# Changes to a nanobody against ribonuclease P protein component 4

The target was ribonuclease P protein component 4 from *Saccharolobus islandicus*.

Target sequence: MRIKNKIKKRIIELIELAYITARKGDLELAREYIKLAEMYSRKGRIKIPLKYKRMFCRKCYTPLITGVTERRRIRSKILIRTCLICNWQRRYVLSRNKGSNKEN

Starting nanobody, numbered sequentially rather than by an antibody scheme: QVQLVESGGGLVQPGGSLRLSCAASGFTFSDASMTWVRQAPGKGPEWIAVINKKGTIQRTDSTKGRFTISRDNAKNTLYLQMTSLKPEDTALYYCAKYSSTRSGRLYRGPGTQVTVSS

Modelled complex:
Amino acid sequence: MRIKNKIKKRIIELIELAYITARKGDLELAREYIKLAEMYSRKGRIKIPLKYKRMFCRKCYTPLITGVTERRRIRSKILIRTCLICNWQRRYVLSRNKGSNKEN
Amino acid sequence: QVQLVESGGGLVQPGGSLRLSCAASGFTFSDASMTWVRQAPGKGPEWIAVINKKGTIQRTDSTKGRFTISRDNAKNTLYLQMTSLKPEDTALYYCAKYSSTRSGRLYRGPGTQVTVSS
């Protein structure tokens, strides 16, 4: 197994662990796991897959849990995700052809 | 310097209610997202609720809607209204302000003890 594949798996594991930790209520520890994942990504020059990069706030590193740490709204076919810790927002244009009703 | 001071805790019987207060100073309170966190002996911290500067709230599922966060920006005060208290709610309750940056600095008060017992 190549070293980059091992590091990529570790990055993903840390992001998943951060999400579980935040679900249990420990946001401080969860943010530390995200910081570590970002450090491995930078040092290894390994891009975090978009699915996992959208699991946390890019401004403050809080895992984004719908109904807990983030609020989602739909206005005029635009999905607006708001991090409730730092108020950072990200906007997504919704399309019928995308077929997704819910993203994690 | 950021200061957060909690009050309103105490001993209460199961089914009772308490209102916790958090007096804030040393930052622009109205611009901050504020949280309540609790920590029972021997356990890690548990996030309870958040309220952002626009008044948008979210709460942990674990309290099943019994706890309501609110804020009074004119008084620089954060509140947690607790109802239908149960023995498992026994914990040190503190308010917190998390940094909005990746550097991740936590500011919290010393907490107020809530004890739910017969």

All structures and shifts in binding described here were predicted, not measured.

Trial 1. The change p.Lys53Thr shortened a side chain in the binder's second binding loop, CDR2. What Lys53 touched was unknown, since the starting design had no reliable placement on the target. The modelled interaction got weaker. The variant could not be placed either, so no contacts explained the loss.

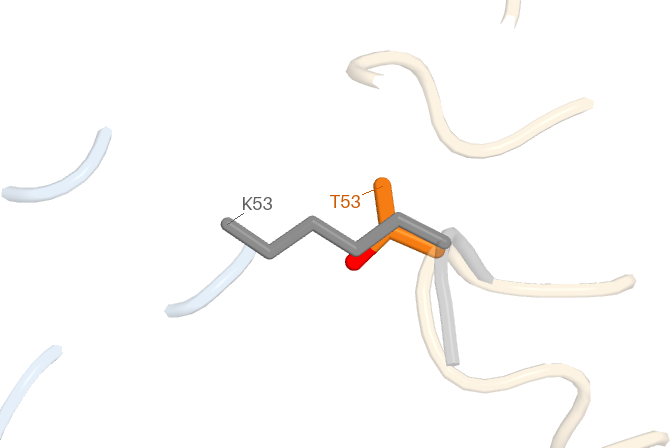
The change p.Lys53Thr, with the old side chain gray and the new one orange; target residues, otherwise blue, were too distant to draw. Here and below, any dashes link polar atoms that lie close in one sampled model; the description keeps to bonds found in a majority of the models.

Trial 2. The starting design received p.Ser33Leu in CDR1 and p.Arg102Glu in CDR3, again without known contacts. Together they were predicted to impair binding and were dropped. Placement remained uncertain, and either the added bulk or the charge reversal could have been responsible.

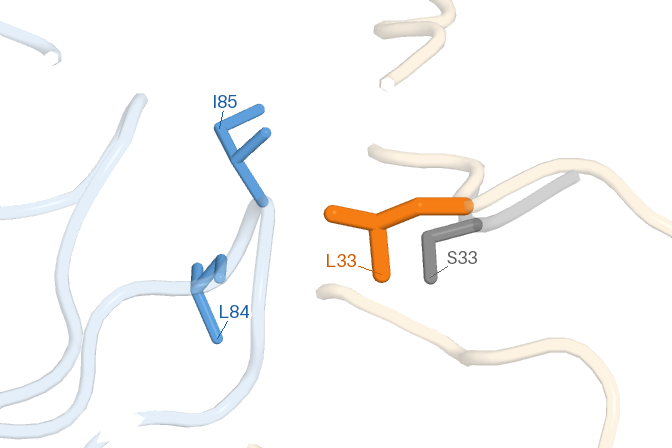
The change p.Ser33Leu, with target Leu84 and Ile85.

Trial 3. In CDR2, p.Ile57Glu put an acid in place of a hydrophobic residue whose partners were unknown. The variant scored above the start and became the running best. It now had a credible pose, although Glu57 made no consistent target contact. A polar residue may have suited this site better, but the contacts did not explain the gain.

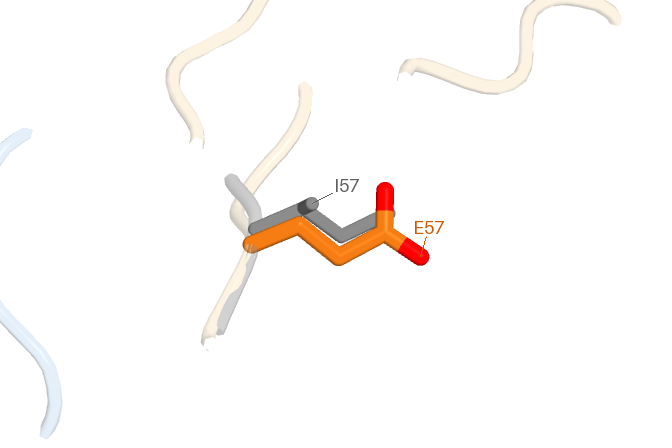
The change p.Ile57Glu, with no target residue near enough to draw.

Trial 4. This trial combined p.Thr56Trp, p.Gln58Trp and p.Ser99Ile. In CDR2, Thr56 had rested against target Arg71 and Leu84, and Gln58 against target Gly67, Val68 and Leu84. In CDR3, the Ser99 backbone had hydrogen-bonded to target Arg31. Predicted binding was about the same, and the running best stayed. The binder adopted a different pose, with Trp56 against target Lys77, Leu94, Ser95 and Arg96, Trp58 against target Arg72, Leu79 and Tyr92, and Ile99 without a stable partner. The large rings apparently traded one surface for another.

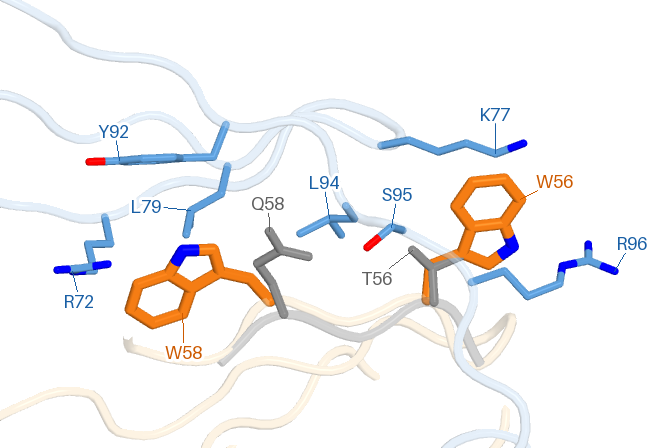
The changes p.Thr56Trp and p.Gln58Trp, with target residues including Arg72, Lys77, Tyr92 and Leu94, and the old binder overlaid on the new pose.

Trial 5. The change p.Ser33Thr added a methyl group to a residue that had hydrogen-bonded to the backbone of target Leu84 and Ile85 and leaned on Ile85. The variant scored level with the running best and was not kept. Thr33 preserved both bonds, presumably through its hydroxyl, and added packing against target Leu84. Binder Arg102 gained a bond to the backbone of target Lys59, while binder Trp47 lost contact with target Leu27, perhaps offsetting the gains.

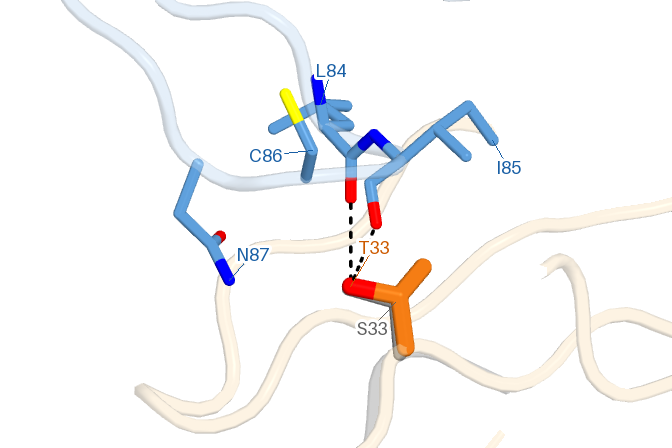
The change p.Ser33Thr, with target Leu84, Ile85, Cys86 and Asn87.

Trial 6. Next came p.Glu57Tyr, p.Thr101Asp and p.Gly104Gln. Glu57 had lacked a regular partner, while in CDR3 the Thr101 backbone had bonded to target Arg31, which Gly104 grazed. The modelled interaction got far weaker, and no dependable pose remained. Replacing a flexible glycine may have strained the loop, but the three effects could not be separated.

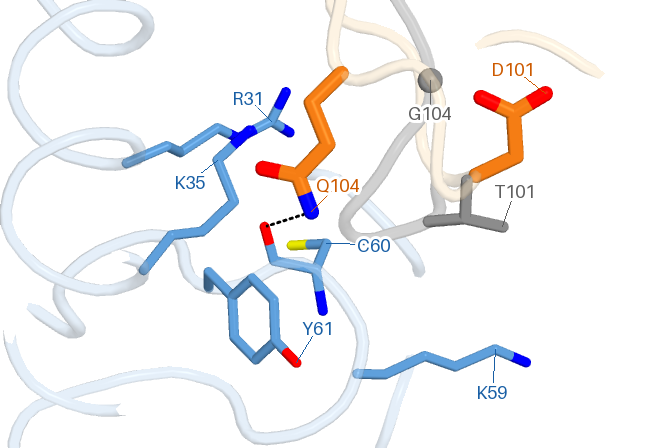
The changes p.Thr101Asp and p.Gly104Gln, with target Arg31, Lys35, Lys59, Cys60 and Tyr61.

Trial 7. Here p.Ser33Met accompanied p.Arg102Gln. Ser33 had bonded to the backbone of target Leu84 and Ile85; Arg102 had bonded to that of target Arg58 and lain against target Tyr61. By the model, this variant was far less likely to bind. It could not be placed reliably. Methionine lacks a hydroxyl, and glutamine lacks arginine's reach and charge, so either change could have removed an anchor.

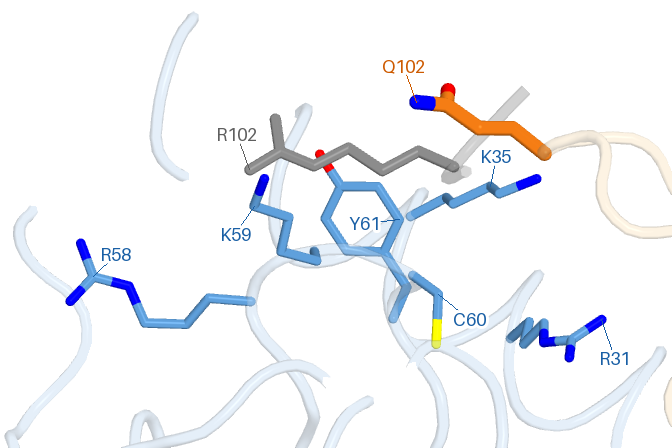
The change p.Arg102Gln, with target Arg31, Lys35 and Arg58 through Tyr61.

Trial 8. The single change p.Ser99Tyr altered the CDR3 residue whose backbone had bonded to target Arg31. It scored far below the running best, and the pose became uncertain. Because tyrosine has the same backbone, its bulky ring was the likely problem. Isoleucine here had been tolerated only alongside other changes and in a different pose.

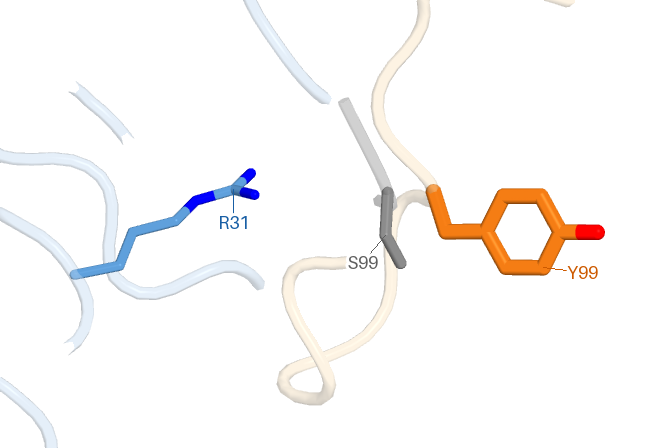
The change p.Ser99Tyr, with target Arg31.

Trial 9. This trial joined p.Gln58Val, p.Tyr98Leu and p.Ser100Gly. Gln58 had contacted target Gly67, Val68 and Leu84; in CDR3, Tyr98 had met target Leu27 and Ile85, and Ser100 target Cys86. The set was predicted to impair binding severely and left no trustworthy pose. Branching at position 58 or losing the ring at 98 might have spoiled the fit, though neither was tested alone.

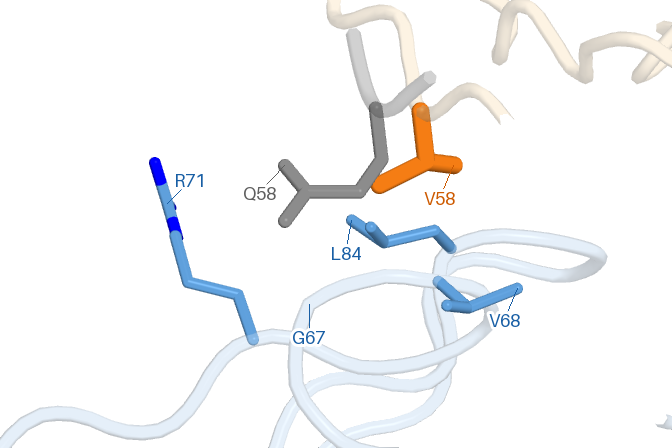
The change p.Gln58Val, with target Gly67, Val68, Arg71 and Leu84.

Trial 10. The changes were p.Asn52Leu, p.Arg59Leu and p.Arg102Gln. In CDR2, Asn52 had hydrogen-bonded to target Asn87 and Arg59 had brushed target Gly67, while in CDR3 Arg102 had engaged target Arg58 and Tyr61. The modelled interaction became much weaker, with no clear placement. Leucine's side chain cannot hydrogen-bond as asparagine's does, which plausibly added to any cost of losing Arg102.

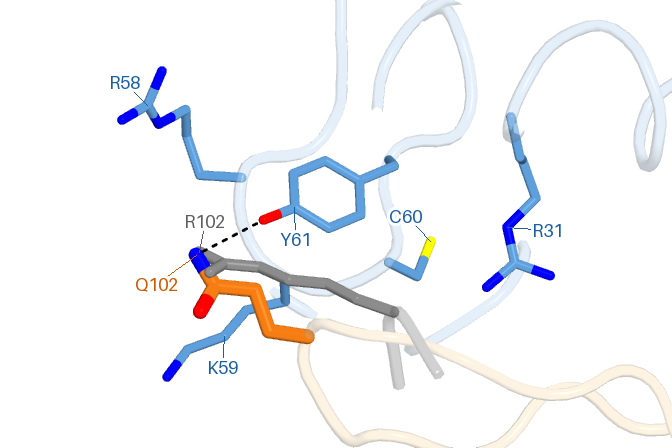
The change p.Arg102Gln, with target Arg31 and Arg58 through Tyr61.

Trial 11. The neighboring changes p.Thr101Leu and p.Arg102Ile made CDR3 more hydrophobic. Thr101 had offered its backbone to target Arg31, and Arg102 had reached target Arg58 and Tyr61. The pair scored far below the running best, still the trial 3 design. New contacts could not be assigned, but isoleucine probably could not replace arginine's hydrogen bonding.

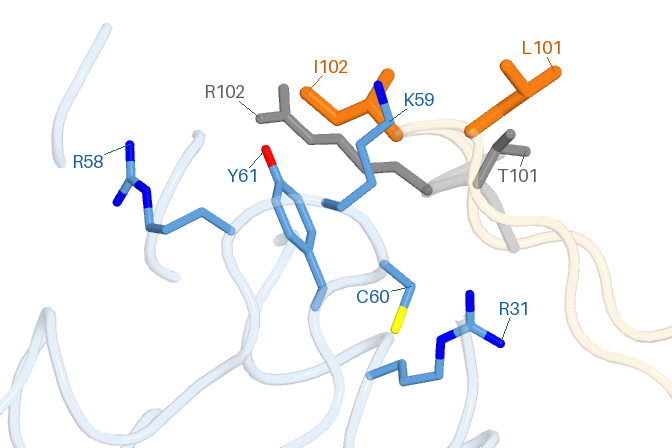
The changes p.Thr101Leu and p.Arg102Ile, with target Arg31 and Arg58 through Tyr61.

Trial 12. This trial joined p.Gln58Gly, p.Tyr98His and p.Ser100Gly. Gln58 had lain against target Gly67, Val68 and Leu84, Tyr98 against target Leu27 and Ile85, and Ser100 against target Cys86. The set was predicted to improve binding greatly and was carried forward. His98 packed against target Arg31 and Ile85 and hydrogen-bonded to Arg31, while both glycines made only glancing contacts. Binder Val50 gained packing on target Ile85, and binder Arg59 paired backbones with target Gly67, although binder Ser99 lost its bond. Trial 9 had shared Gly100, so the difference between them lay at positions 58 and 98. Gly58 may have let CDR2 settle closer, while histidine supplied a compact polar ring.

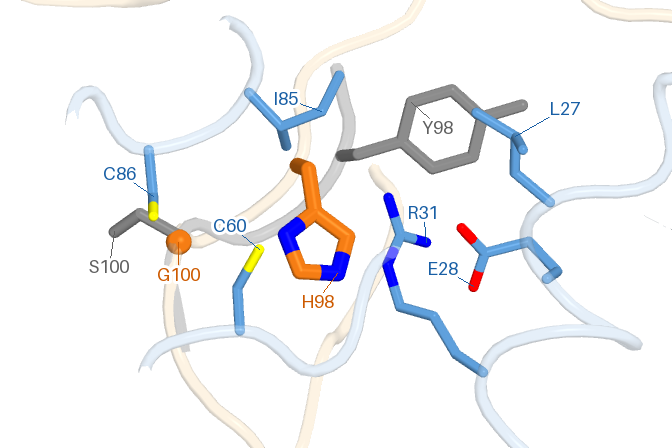
The changes p.Tyr98His and p.Ser100Gly, with target Leu27, Glu28, Arg31, Cys60, Ile85 and Cys86.

Trial 13. The new running best received p.Arg59Val and p.Thr101Tyr. Arg59 had paired backbones with target Gly67, and Thr101 had skimmed target Lys59 and Cys60. The modelled interaction was essentially unchanged, and neither change was kept. Val59 retained the pairing, suggesting that it did not need arginine's side chain. The backbones of binder Tyr101 and Gly104 bonded to target Arg31, and that of binder Glu57 to target Arg71, but the extra contacts brought no predicted benefit.

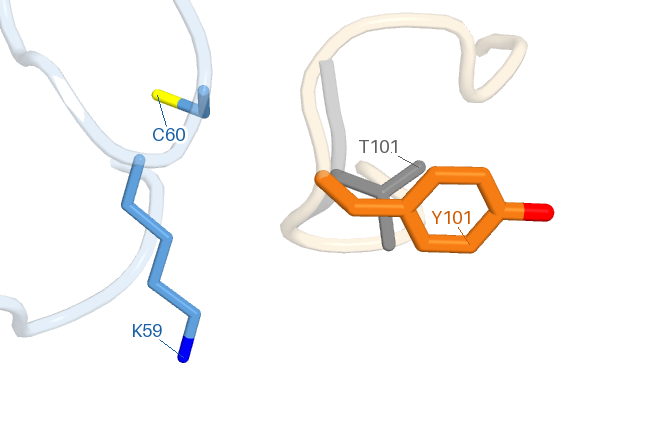
The change p.Thr101Tyr, with target Lys59 and Cys60.

Trial 14. In CDR2, p.Thr56Tyr came with p.Glu57Thr. Thr56 had rested on target Arg71 and Leu84, and Glu57 had just reached Leu84. The variant scored slightly above the running best and replaced it. Tyr56 packed against target Arg71 alone, and Thr57 stayed peripheral. An aromatic ring can lie favorably against arginine's flat charged group, which may explain the small gain, though neither change was isolated.

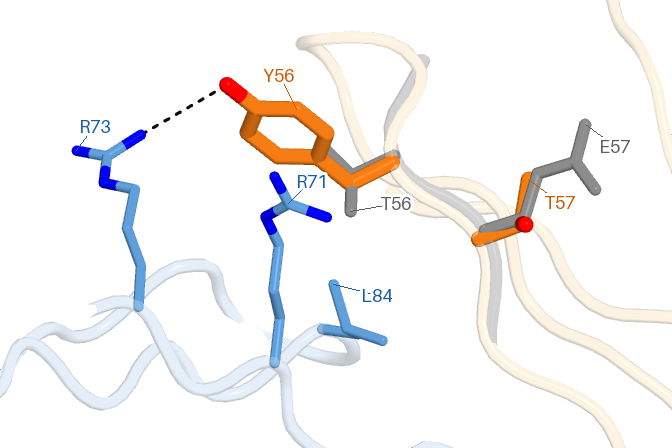
The changes p.Thr56Tyr and p.Glu57Thr, with target Arg71, Arg73 and Leu84.

Trial 15. The changes were p.Val50Met, p.Tyr56Ile and p.Ser103Gln. Val50 had sat against target Leu84 and Ile85, Tyr56 against target Arg71, and Ser103 in CDR3 lightly against target Arg31 and Lys35. By the model, the variant was less likely to bind. Met50 instead contacted target Leu27, Val68 and Thr69, Ile56 met target Arg71 and Leu84, and Gln103 remained marginal. Binder Trp47 lost target Val68, and binder Arg102 lost its backbone pairing with target Lys59. The longer methionine may have shifted the interface, outweighing contacts gained elsewhere, but the lost ring could also have mattered.

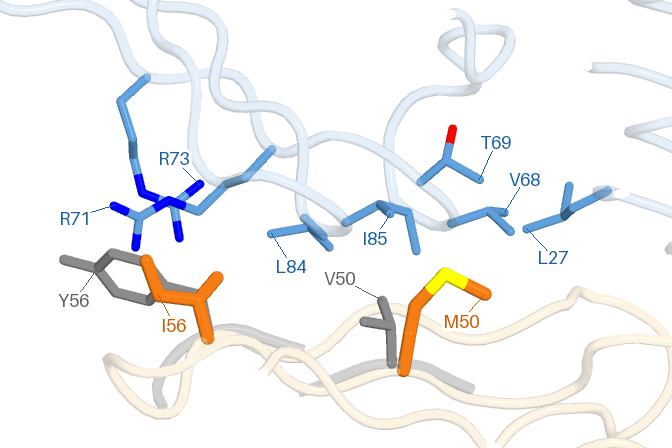
The changes p.Val50Met and p.Tyr56Ile, with target Leu27, Val68, Thr69, Arg71, Arg73, Leu84 and Ile85.

The overall best design came from trial 14 and scored far above the start, with a confidently predicted interface. Relative to the start, it carried p.Thr56Tyr, p.Ile57Thr, p.Gln58Gly, p.Tyr98His and p.Ser100Gly.

Final sequence: QVQLVESGGGLVQPGGSLRLSCAASGFTFSDASMTWVRQAPGKGPEWIAVINKKGYTGRTDSTKGRFTISRDNAKNTLYLQMTSLKPEDTALYYCAKHSGTRSGRLYRGPGTQVTVSS

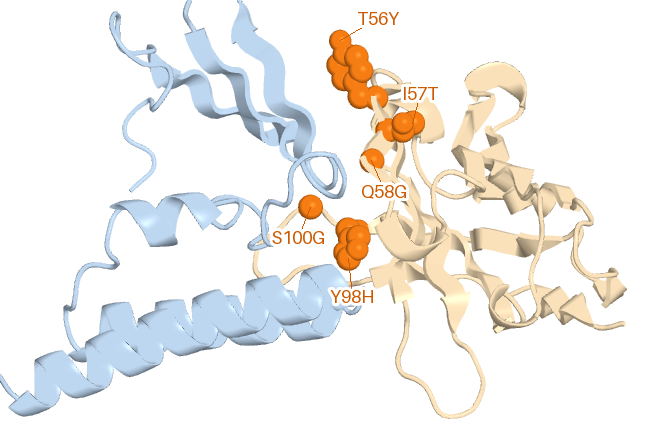
The final complex, with the target pale blue, the binder pale orange and side chains that differ from the start as orange spheres.

The predictions favored a binder that surrounded target Leu84 and Ile85 with compact side chains: a small hydroxyl residue at 33 to bond to their backbone, valine at 50 for packing, and asparagine at 52 to bond to nearby target Asn87. They favored glycines at 58 and 100 together with histidine at 98, which in the final model lay on target Ile85 and bonded to target Glu28 rather than Arg31. Tyrosine at 56, facing target Arg71, was slightly preferred in combination with threonine at 57.

Around this center, binder Arg102 bonded to the backbone of target Arg58 and Lys59 and rested on target Tyr61. Binder positions 47 and 59 paired backbones with target Gly25 and Gly67, respectively, and framework Asp61, never varied, formed a salt bridge with target Arg23. The predictions argued most directly against tyrosine at 99 and threonine at 53. On the evidence of combined changes only, they also disfavored replacing Arg102 or putting larger hydrophobic side chains at 33 or 50.